Notes on a 91-residue minibinder against a Micrococcales acyltransferase

The target is an acyltransferase from Micrococcales; the chain shown may be one domain of it.

Target sequence: MERGVVVGDRSWVNYGAFIERGTTIGNGVAIGPNATICTATHEFGPEDARAGHTTKLPVTIEDGCWFGACVTVLPGVTIGRGCVIAAGALVRQDCEPNGLYAGVPARRVRDLD

Starting binder, the first baseline: GRVELVFGDDPGSRLEIPDDAEGVQAVNFPEEEVRGKSDAEIERLIRERVLAALEQRRDRGLEPDALLFMAPSVDPELLRRTAEEVVREFQ

Modelled complex:
Amino acid sequence: MERGVVVGDRSWVNYGAFIERGTTIGNGVAIGPNATICTATHEFGPEDARAGHTTKLPVTIEDGCWFGACVTVLPGVTIGRGCVIAAGALVRQDCEPNGLYAGVPARRVRDLD
Amino acid sequence: GRVELVFGDDPGSRLEIPDDAEGVQAVNFPEEEVRGKSDAEIERLIRERVLAALEQRRDRGLEPDALLFMAPSVDPELLRRTAEEVVREFQ
């Protein structure tokens, strides 16, 4: 059963951020302004209606993460603890803990302590 | 439709947004924007930002079912009362 949005202790969700149902945000997380966190997508349909049946894939943002402004997270992604996601990044794959991720699509730029 | 209001008046507490909300949009008031302002000025700011969020809901493809307020620098009663008034008047 899909859960609503959860925001853990000491976390900030800044102005304009939009968070879809099925997102769990851990403790000590800072979400920058105008971030978009998506859990809904579609399976491929036929050529005359490519957006087929709706699928919800949960998103998890583990403790201590920091998102810059205008970060986009795609459905089904887990962002490991202590990651920093640079402004404007598009996160379409899981992020291993303690990394700085940037770009479209986001790539791990370096390890963080 | 209906828009739910979720108030994080105590940022030390875990928040669970209603299960029936498909999308949640944050509405915040940074301390520097409210410092030194009268209750009337803060009320006007709240009205402005809540209305903007509701209009964005109608006008764009990102349509929140809930507004999330994390505004520790604003009197929680003023925030709740004003936000509820704007939502009621909008609908």

The structures here are computed, and so are the rankings, which come from comparing a structure prediction model's interface scores; nothing has been measured.

1. The first variant carries one substitution, Asn28Ala, on the binder's strand 3. In the baseline the Asn28 side chain hydrogen-bonds to the backbone of target Val13 and lies against target Asn14 and Tyr15. The variant ranks higher and becomes the baseline. Ala28 gives up that hydrogen bond but now rests on target Trp12 as well as Asn14 and Tyr15. Probably a small apolar side chain suits this partly aromatic patch better than a polar amide. Elsewhere, the binder's Ala21 gains a backbone hydrogen bond to target Arg21, while Val24 loses its contact with target Val5.

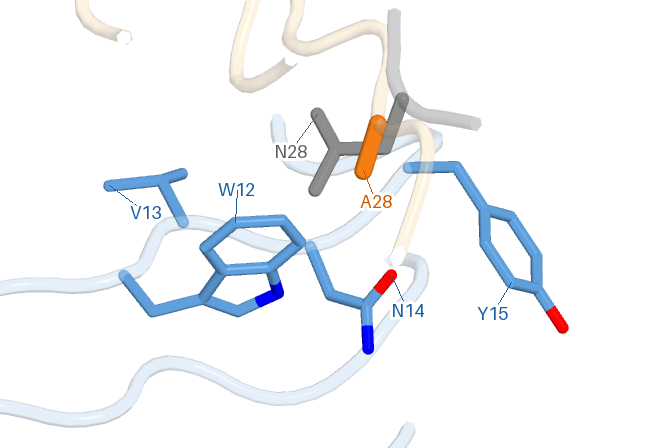
Close-up of Asn28Ala, with the old side chain in gray, the new one in orange and target residues Trp12, Val13, Asn14 and Tyr15 in blue. These views use one predicted model apiece and draw its polar contacts as dashes; the discussion ignores those that don't recur across predictions.

2. This variant makes the substitution Gly8Arg in a binder loop. Gly8 has no lasting contact with the target. The variant ranks about level with the baseline, which stays in place. The new Arg8 side chain does reach the target, hydrogen-bonding to the backbone of the target's own Gly8. One added polar contact seems to bring little, perhaps because a long, charged side chain gives up contact with water to make it.

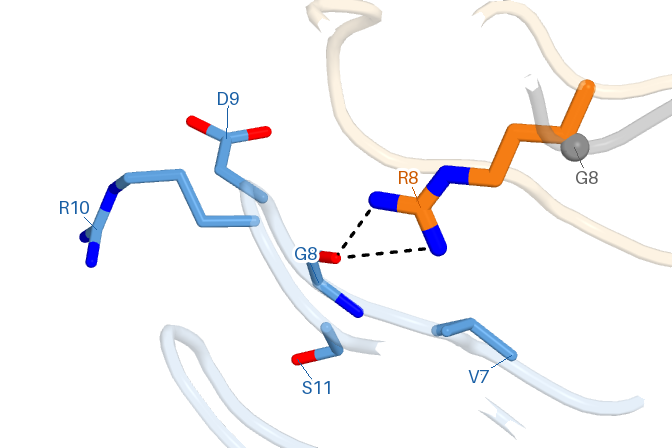
Close-up of Gly8Arg beside target residues Val7, Gly8, Asp9, Arg10 and Ser11.

3. Three substitutions come together: Gly23His and Val24Arg on strand 3, and Gln56Ser on helix 1. Gly23 lightly brushes target residues Phe18 to Arg21. Val24 pairs backbone to backbone with target Ile19 and also sets its side chain against it. Gln56 makes only slight contact with target Gly16 and Asn34. The variant ranks far lower, and the baseline is kept. The model no longer settles on a trustworthy placement, so the new contacts cannot be read. Val24Arg, which puts a charge where an apolar side chain met isoleucine, is a plausible contributor, but the three effects are not separated.

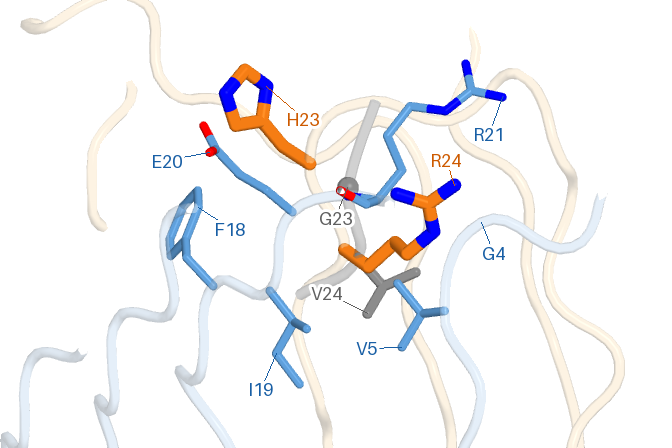
Close-up of Gly23His and Val24Arg, with target residues Gly4, Val5, Phe18, Ile19, Glu20 and Arg21.

4. Gly8Arg returns, now joined by Leu15Val on strand 2 and Asp19Glu in the following loop. Leu15 pairs through its backbone with target Val7, and the backbone of Asp19 hydrogen-bonds to target Arg21; Gly8 still touches nothing steadily. The variant ranks about the same as the baseline, which does not change. Val15 keeps the backbone pairing and adds side-chain contact with target Val7, Glu19 keeps its backbone hydrogen bond, and Arg8 now bonds to the backbone of target Ser11. The binder's Glu16 and Val24 gain contacts with target Val6 and Val5, while Ala21 loses its hydrogen bond to Arg21. The likeliest reading is that each replacement is mild: one aliphatic residue for another, one acid for another.

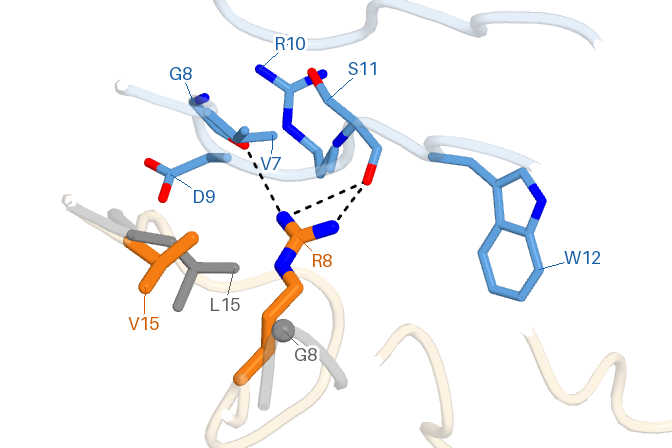
Close-up of Gly8Arg and Leu15Val, with target residues Val7 through Trp12.

5. The substitutions here are Gly23Glu on strand 3, Arg60Lys on helix 1 and Met70Lys on strand 4. Gly23 skims target residues Phe18 to Arg21, Arg60 grazes target Thr36, and Met70 sits firmly against target Trp12 and Val13. The variant ranks far lower and is dropped. Again the predicted placement is too uncertain for its contacts to be read. Trading apolar Met70 for a charged lysine beside tryptophan and valine may be costly, though the other two changes could share the blame.

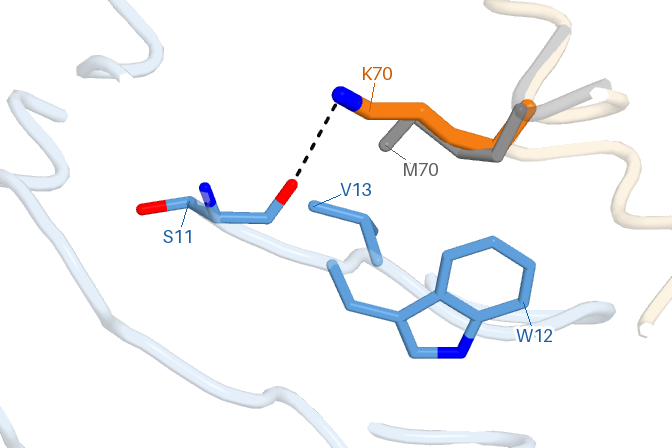
Close-up of Met70Lys, with target residues Ser11, Trp12 and Val13.

6. Ile17Trp is the only substitution, in the middle of strand 2. Ile17 pairs backbone to backbone with target Val5 and also covers it with its side chain. The variant ranks lower, so the baseline holds. Trp17 still lies on target Val5, but the backbone pairing is gone. A plausible cause is size: the large indole may not fit beside the target strand without disturbing that pairing.

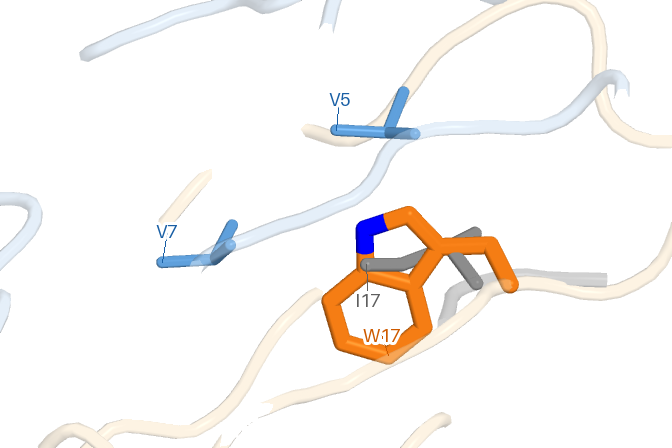
Close-up of Ile17Trp, with target residues Val5 and Val7.

7. Asp20Ser changes a loop residue that has no lasting contact with the target. The variant ranks about even with the baseline, which stays. Ser20 makes no steady contact either, so exchanging an acid for a small polar residue here probably leaves the interface much as it was.

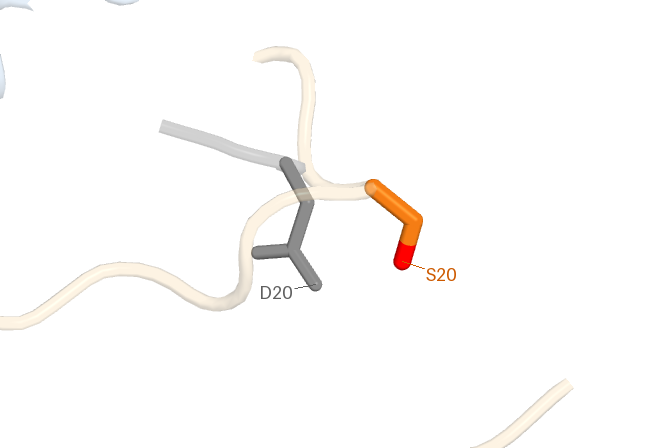
Close-up of Asp20Ser, with the old binder laid onto the new pose; no target residue is near enough to be drawn.

8. Ala21Asn and Glu22Asp sit next to each other in a loop, and Pro72Lys is on strand 4. The backbone of Ala21 hydrogen-bonds to target Arg21. Glu22 pairs with that same arginine through its backbone and forms a salt bridge with target Lys56, while Pro72 rests on target Trp12. The variant ranks higher, and all three substitutions carry forward. Asn21 has only a light touch on target Arg21, Asp22 keeps the backbone pairing but not the salt bridge, and Lys72 still covers Trp12. New contacts appear between the binder's Glu16 and target Val6, Asp19 and Arg3, and Val24 and Val5. These gains may outweigh the lost salt bridge, but nothing shows which substitution brings them.

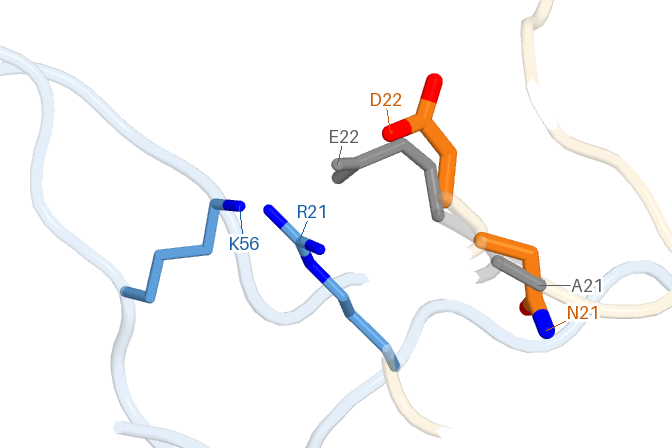
Close-up of Ala21Asn and Glu22Asp, with target residues Arg21 and Lys56.

9. This variant combines Leu15Ser on strand 2, Phe29Gly on strand 3 and Arg60Glu on helix 1. Leu15 pairs through its backbone with target Val7, Phe29 lightly meets target Trp12, and Arg60 lies against target Phe18. The variant ranks far lower, leaving the baseline as it was. No reliable placement emerges. Two apolar side chains are lost and one charge is reversed, so a weaker apolar interface is a reasonable guess, with no way to divide the effect.

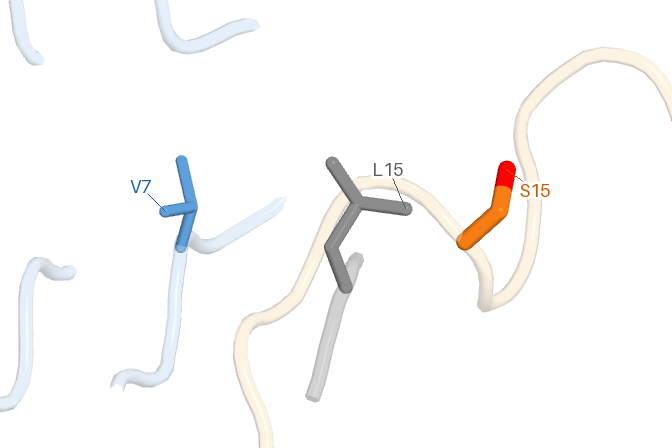
Close-up of Leu15Ser, with the variant laid onto the earlier design's pose and target residue Val7 shown.

10. Gly23Phe on strand 3, Arg60Asn on helix 1 and Leu68Phe on strand 4 are tried together. Gly23 makes slight contact with target Ile19, Glu20 and Arg21; Arg60 covers target Phe18; Leu68 covers target Val13. The variant ranks lower and is not kept. Phe23 now lies on target Phe18 and Glu20, and Phe68 reaches Val13 and Ile19, but Asn60 holds nothing steadily. Asp22 also gains a salt bridge with target Arg21, and Gln25 and Arg57 find contacts with Gly16 and Phe18. With more contacts gained than lost, the contact list does not explain the result.

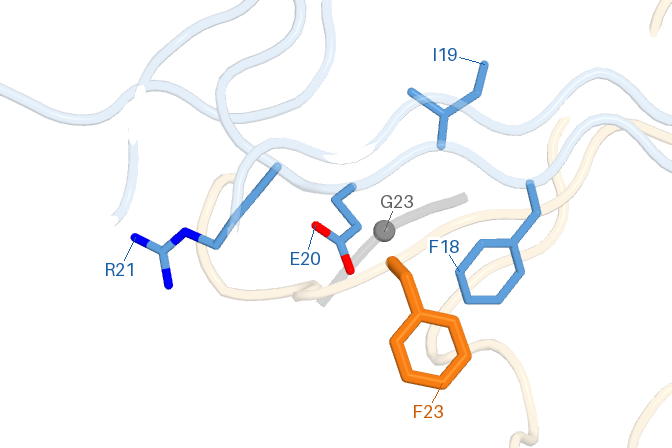
Close-up of Gly23Phe, with target residues Phe18, Ile19, Glu20 and Arg21.

11. Asp9Asn replaces a loop residue that does not steadily touch the target. The variant ranks lower, and the baseline remains. Asn9 touches nothing steadily either. Nearby, the binder's Arg14 loses its contact with target Gly8, while Ile17 gains a backbone pairing with target Gly4. The substitution removes a negative charge, but the contacts do not show why that should matter.

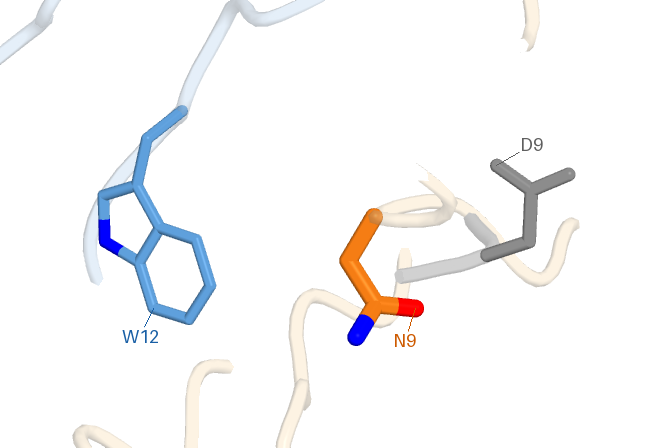
Close-up of Asp9Asn, with target residue Trp12.

12. Gly12Ser and Asn21Ala fall in loops, and Lys72Ala on strand 4. Gly12 pairs backbone to backbone with target Arg10, Asn21 lightly touches target Arg21, and Lys72 lies over target Trp12. The variant ranks far lower and goes no further. Ser12 has no steady contact, and Ala72 only grazes Trp12, although Ala21 recovers a backbone hydrogen bond to Arg21. The binder's Arg14, Glu16 and Val24 also lose contacts with target Gly8, Val6 and Val5. The lost pairing at position 12 and the shorter side chain at 72 both fit the drop, but their shares are unknown.

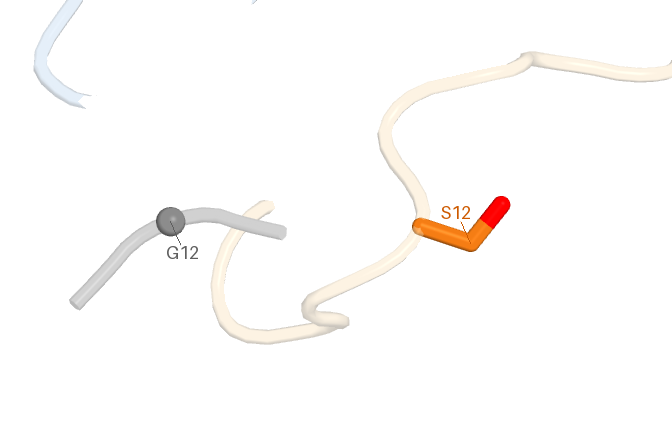
Close-up of Gly12Ser, with the old binder laid onto the new pose; no target residue is near enough to be drawn.

13. Pro11Gly and Asp22Glu are loop substitutions, and Gln25Leu is on strand 3. Pro11 has no steady contact, Asp22 pairs through its backbone with target Arg21, and Gln25 lightly touches target Ala17 and Phe18. The variant ranks higher, and its three substitutions join the baseline. Leu25 now sits firmly against target Gly16 and Phe18. Glu22 keeps the backbone pairing, although its charge lies close to the like charge of target Glu20, and Gly11 touches nothing steadily. An apolar side chain facing phenylalanine is a likely help, but the variant does not isolate it.

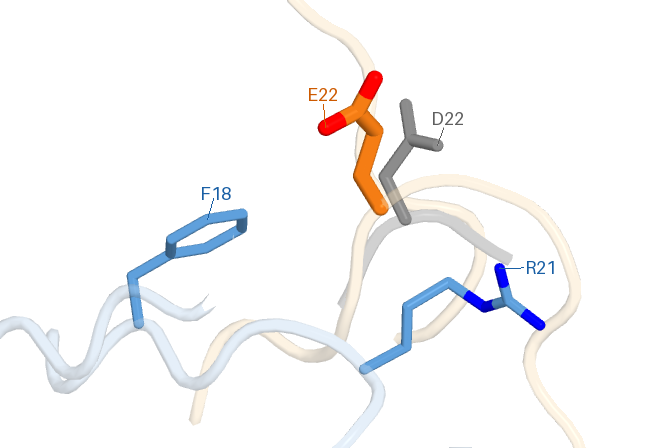
Close-up of Asp22Glu, with target residues Phe18 and Arg21.

14. Ala26His is a single substitution in the middle of strand 3. Ala26 pairs through its backbone with target Gly16 and Ala17, and its methyl group meets target Val13. The variant ranks far lower, so Ala26 stays. The model finds no dependable placement for it. Histidine is much larger and more polar than alanine, and this close-set, apolar spot probably has no room for it.

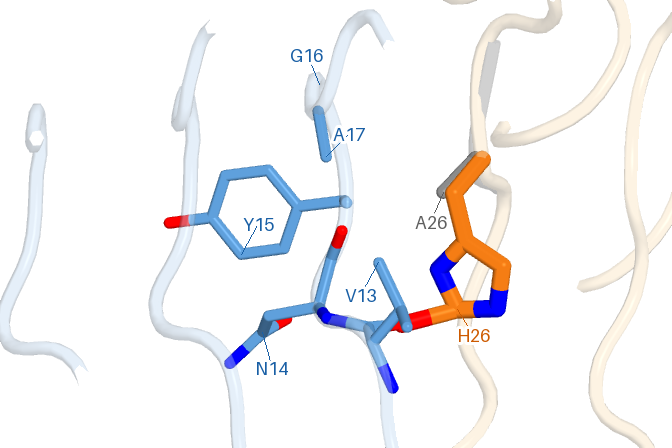
Close-up of Ala26His, with target residues Val13 through Ala17.

15. Gly23Ala, also on strand 3, adds a single methyl group. Gly23 only skims target residues Phe18 to Arg21. The variant ranks higher and becomes the baseline. Ala23 makes firmer contact with target Phe18 and Glu20. Beside it, Glu22 forms salt bridges with target Arg21 and Lys56, and Ala26 gains contact with target Ala17, while the Val24 side chain loses Ile19. The likely benefit is a little apolar surface against phenylalanine, added without much bulk.

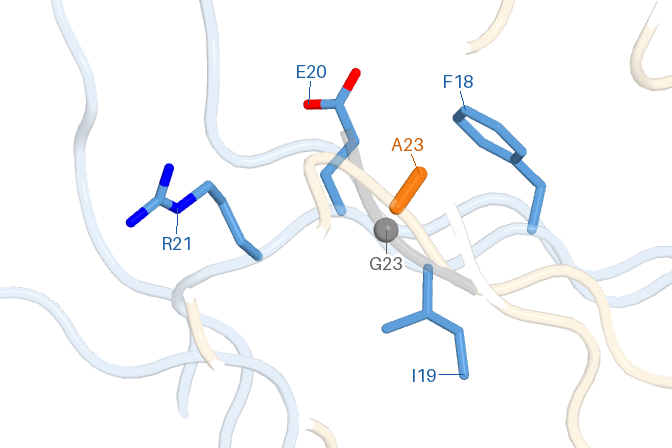
Close-up of Gly23Ala, with target residues Phe18, Ile19, Glu20 and Arg21.

16. Leu15His tests strand 2 alone. Leu15 pairs backbone to backbone with target Val7. The variant ranks far lower, and Leu15 is retained. His15 keeps that pairing and even touches the Val7 side chain, while the binder's Ala26 loses target Ala17. Since the pairing survives, the polarity of the histidine ring is the likelier problem.

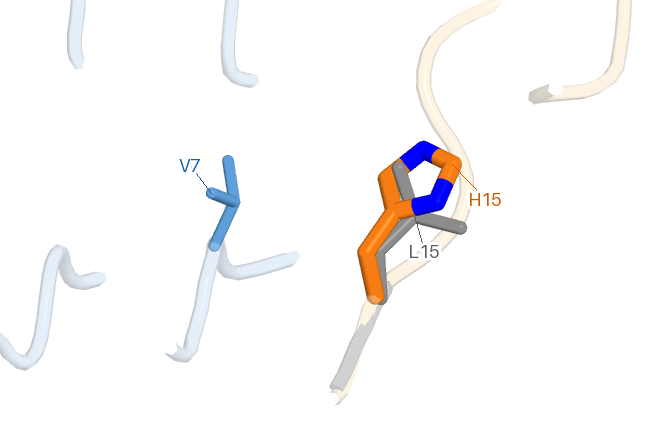
Close-up of Leu15His, with target residue Val7.

17. Arg14Gln alters the loop just before strand 2. Arg14 lies against target Gly8, and its backbone hydrogen-bonds to target Asp9. The variant ranks far lower and is set aside. Gln14 turns up against target Val6 instead, without the hydrogen bond. The binder's Gly12 loses its pairing with target Arg10, and Ala26 its contact with Ala17, though Pro64 gains one with Phe18. Losing a positive charge near acidic Asp9 may contribute.

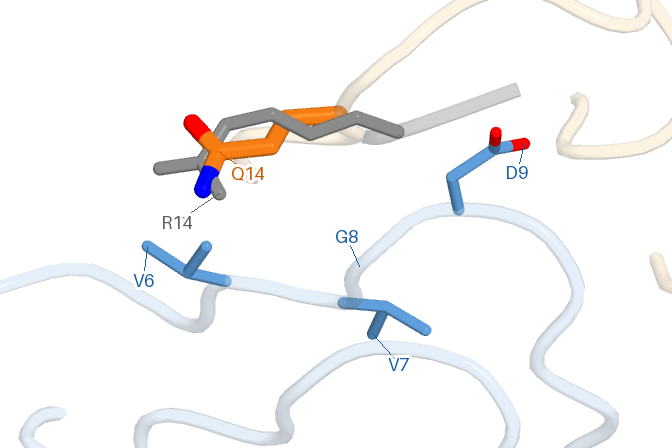
Close-up of Arg14Gln, with target residues Val6, Val7, Gly8 and Asp9.

18. Leu15Phe, Val24Gly and Met70Lys fall on strands 2, 3 and 4. Leu15 pairs with target Val7 and Val24 with target Ile19, both through their backbones; the Val24 side chain also covers Val5, and Met70 covers Trp12 and Val13. The variant ranks far lower, and the baseline stands. Its placement is too uncertain to read. Losing apolar side chains at 24 and 70 is a reasonable suspect, but the three changes are not separated.

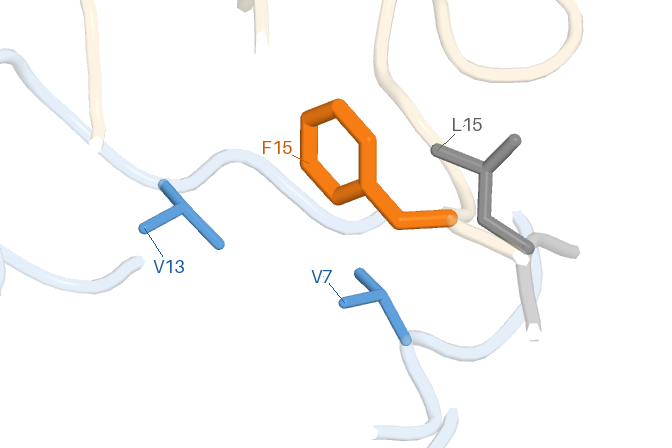
Close-up of Leu15Phe, with the variant laid onto the earlier design's pose and target residues Val7 and Val13 shown.

The best design is therefore the variant from paragraph 15. It differs from the start by Pro11Gly, Ala21Asn, Gly23Ala, Gln25Leu, Asn28Ala and Pro72Lys, with Glu22 restored, and it ranks far higher than the start.

Final binder: GRVELVFGDDGGSRLEIPDDNEAVLAVAFPEEEVRGKSDAEIERLIRERVLAALEQRRDRGLEPDALLFMAKSVDPELLRRTAEEVVREFQ

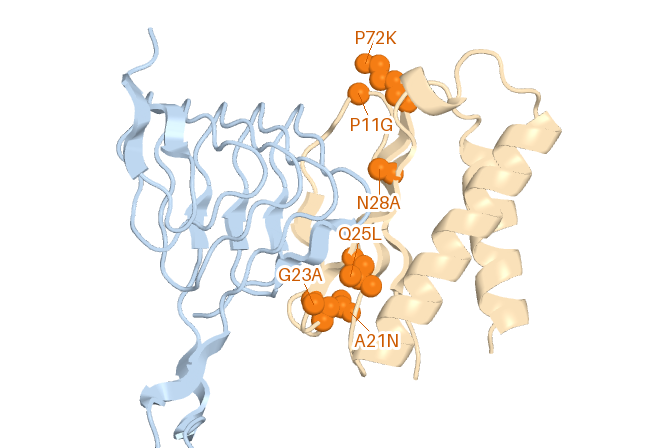
The whole final complex, with the target in pale blue, the binder in pale orange and the side chains that differ from the start as orange spheres.

What the predictions favor for this target is a binder that lines two strands up with the target's edges and keeps the side chains there apolar and modest in size. On strand 2, Leu15 and Ile17 pair with target Val7 and Val5. Position 15 seems to want an aliphatic residue: valine holds level in company, histidine alone ranks far lower, and serine and phenylalanine do so only in mixed variants. At 17, tryptophan is too much.

On strand 3, small residues do well where space looks short. Alanine is favored at 23, 26 and 28, facing target Phe18, Val13 with Ala17, and the Trp12 to Tyr15 patch. Larger residues at 23 fail only in combinations, so that warning is weaker than the one against histidine at 26. Leucine at 25 and valine at 24 fit the same apolar pattern, though neither is tested alone.

Around these strands, Arg14 is worth keeping near target Asp9, and Glu22 can meet target Arg21 and Lys56, although aspartate is also tolerated there. Met70 and a long side chain at 72 appear to suit target Trp12, and Gly12 and Arg60 are safest left alone, all on evidence from combined changes. Asp9 also merits keeping, for reasons the contacts do not reveal. The main things to avoid are charged or strongly polar side chains against the target's valines and Trp12, and bulk that could disturb the strand pairing.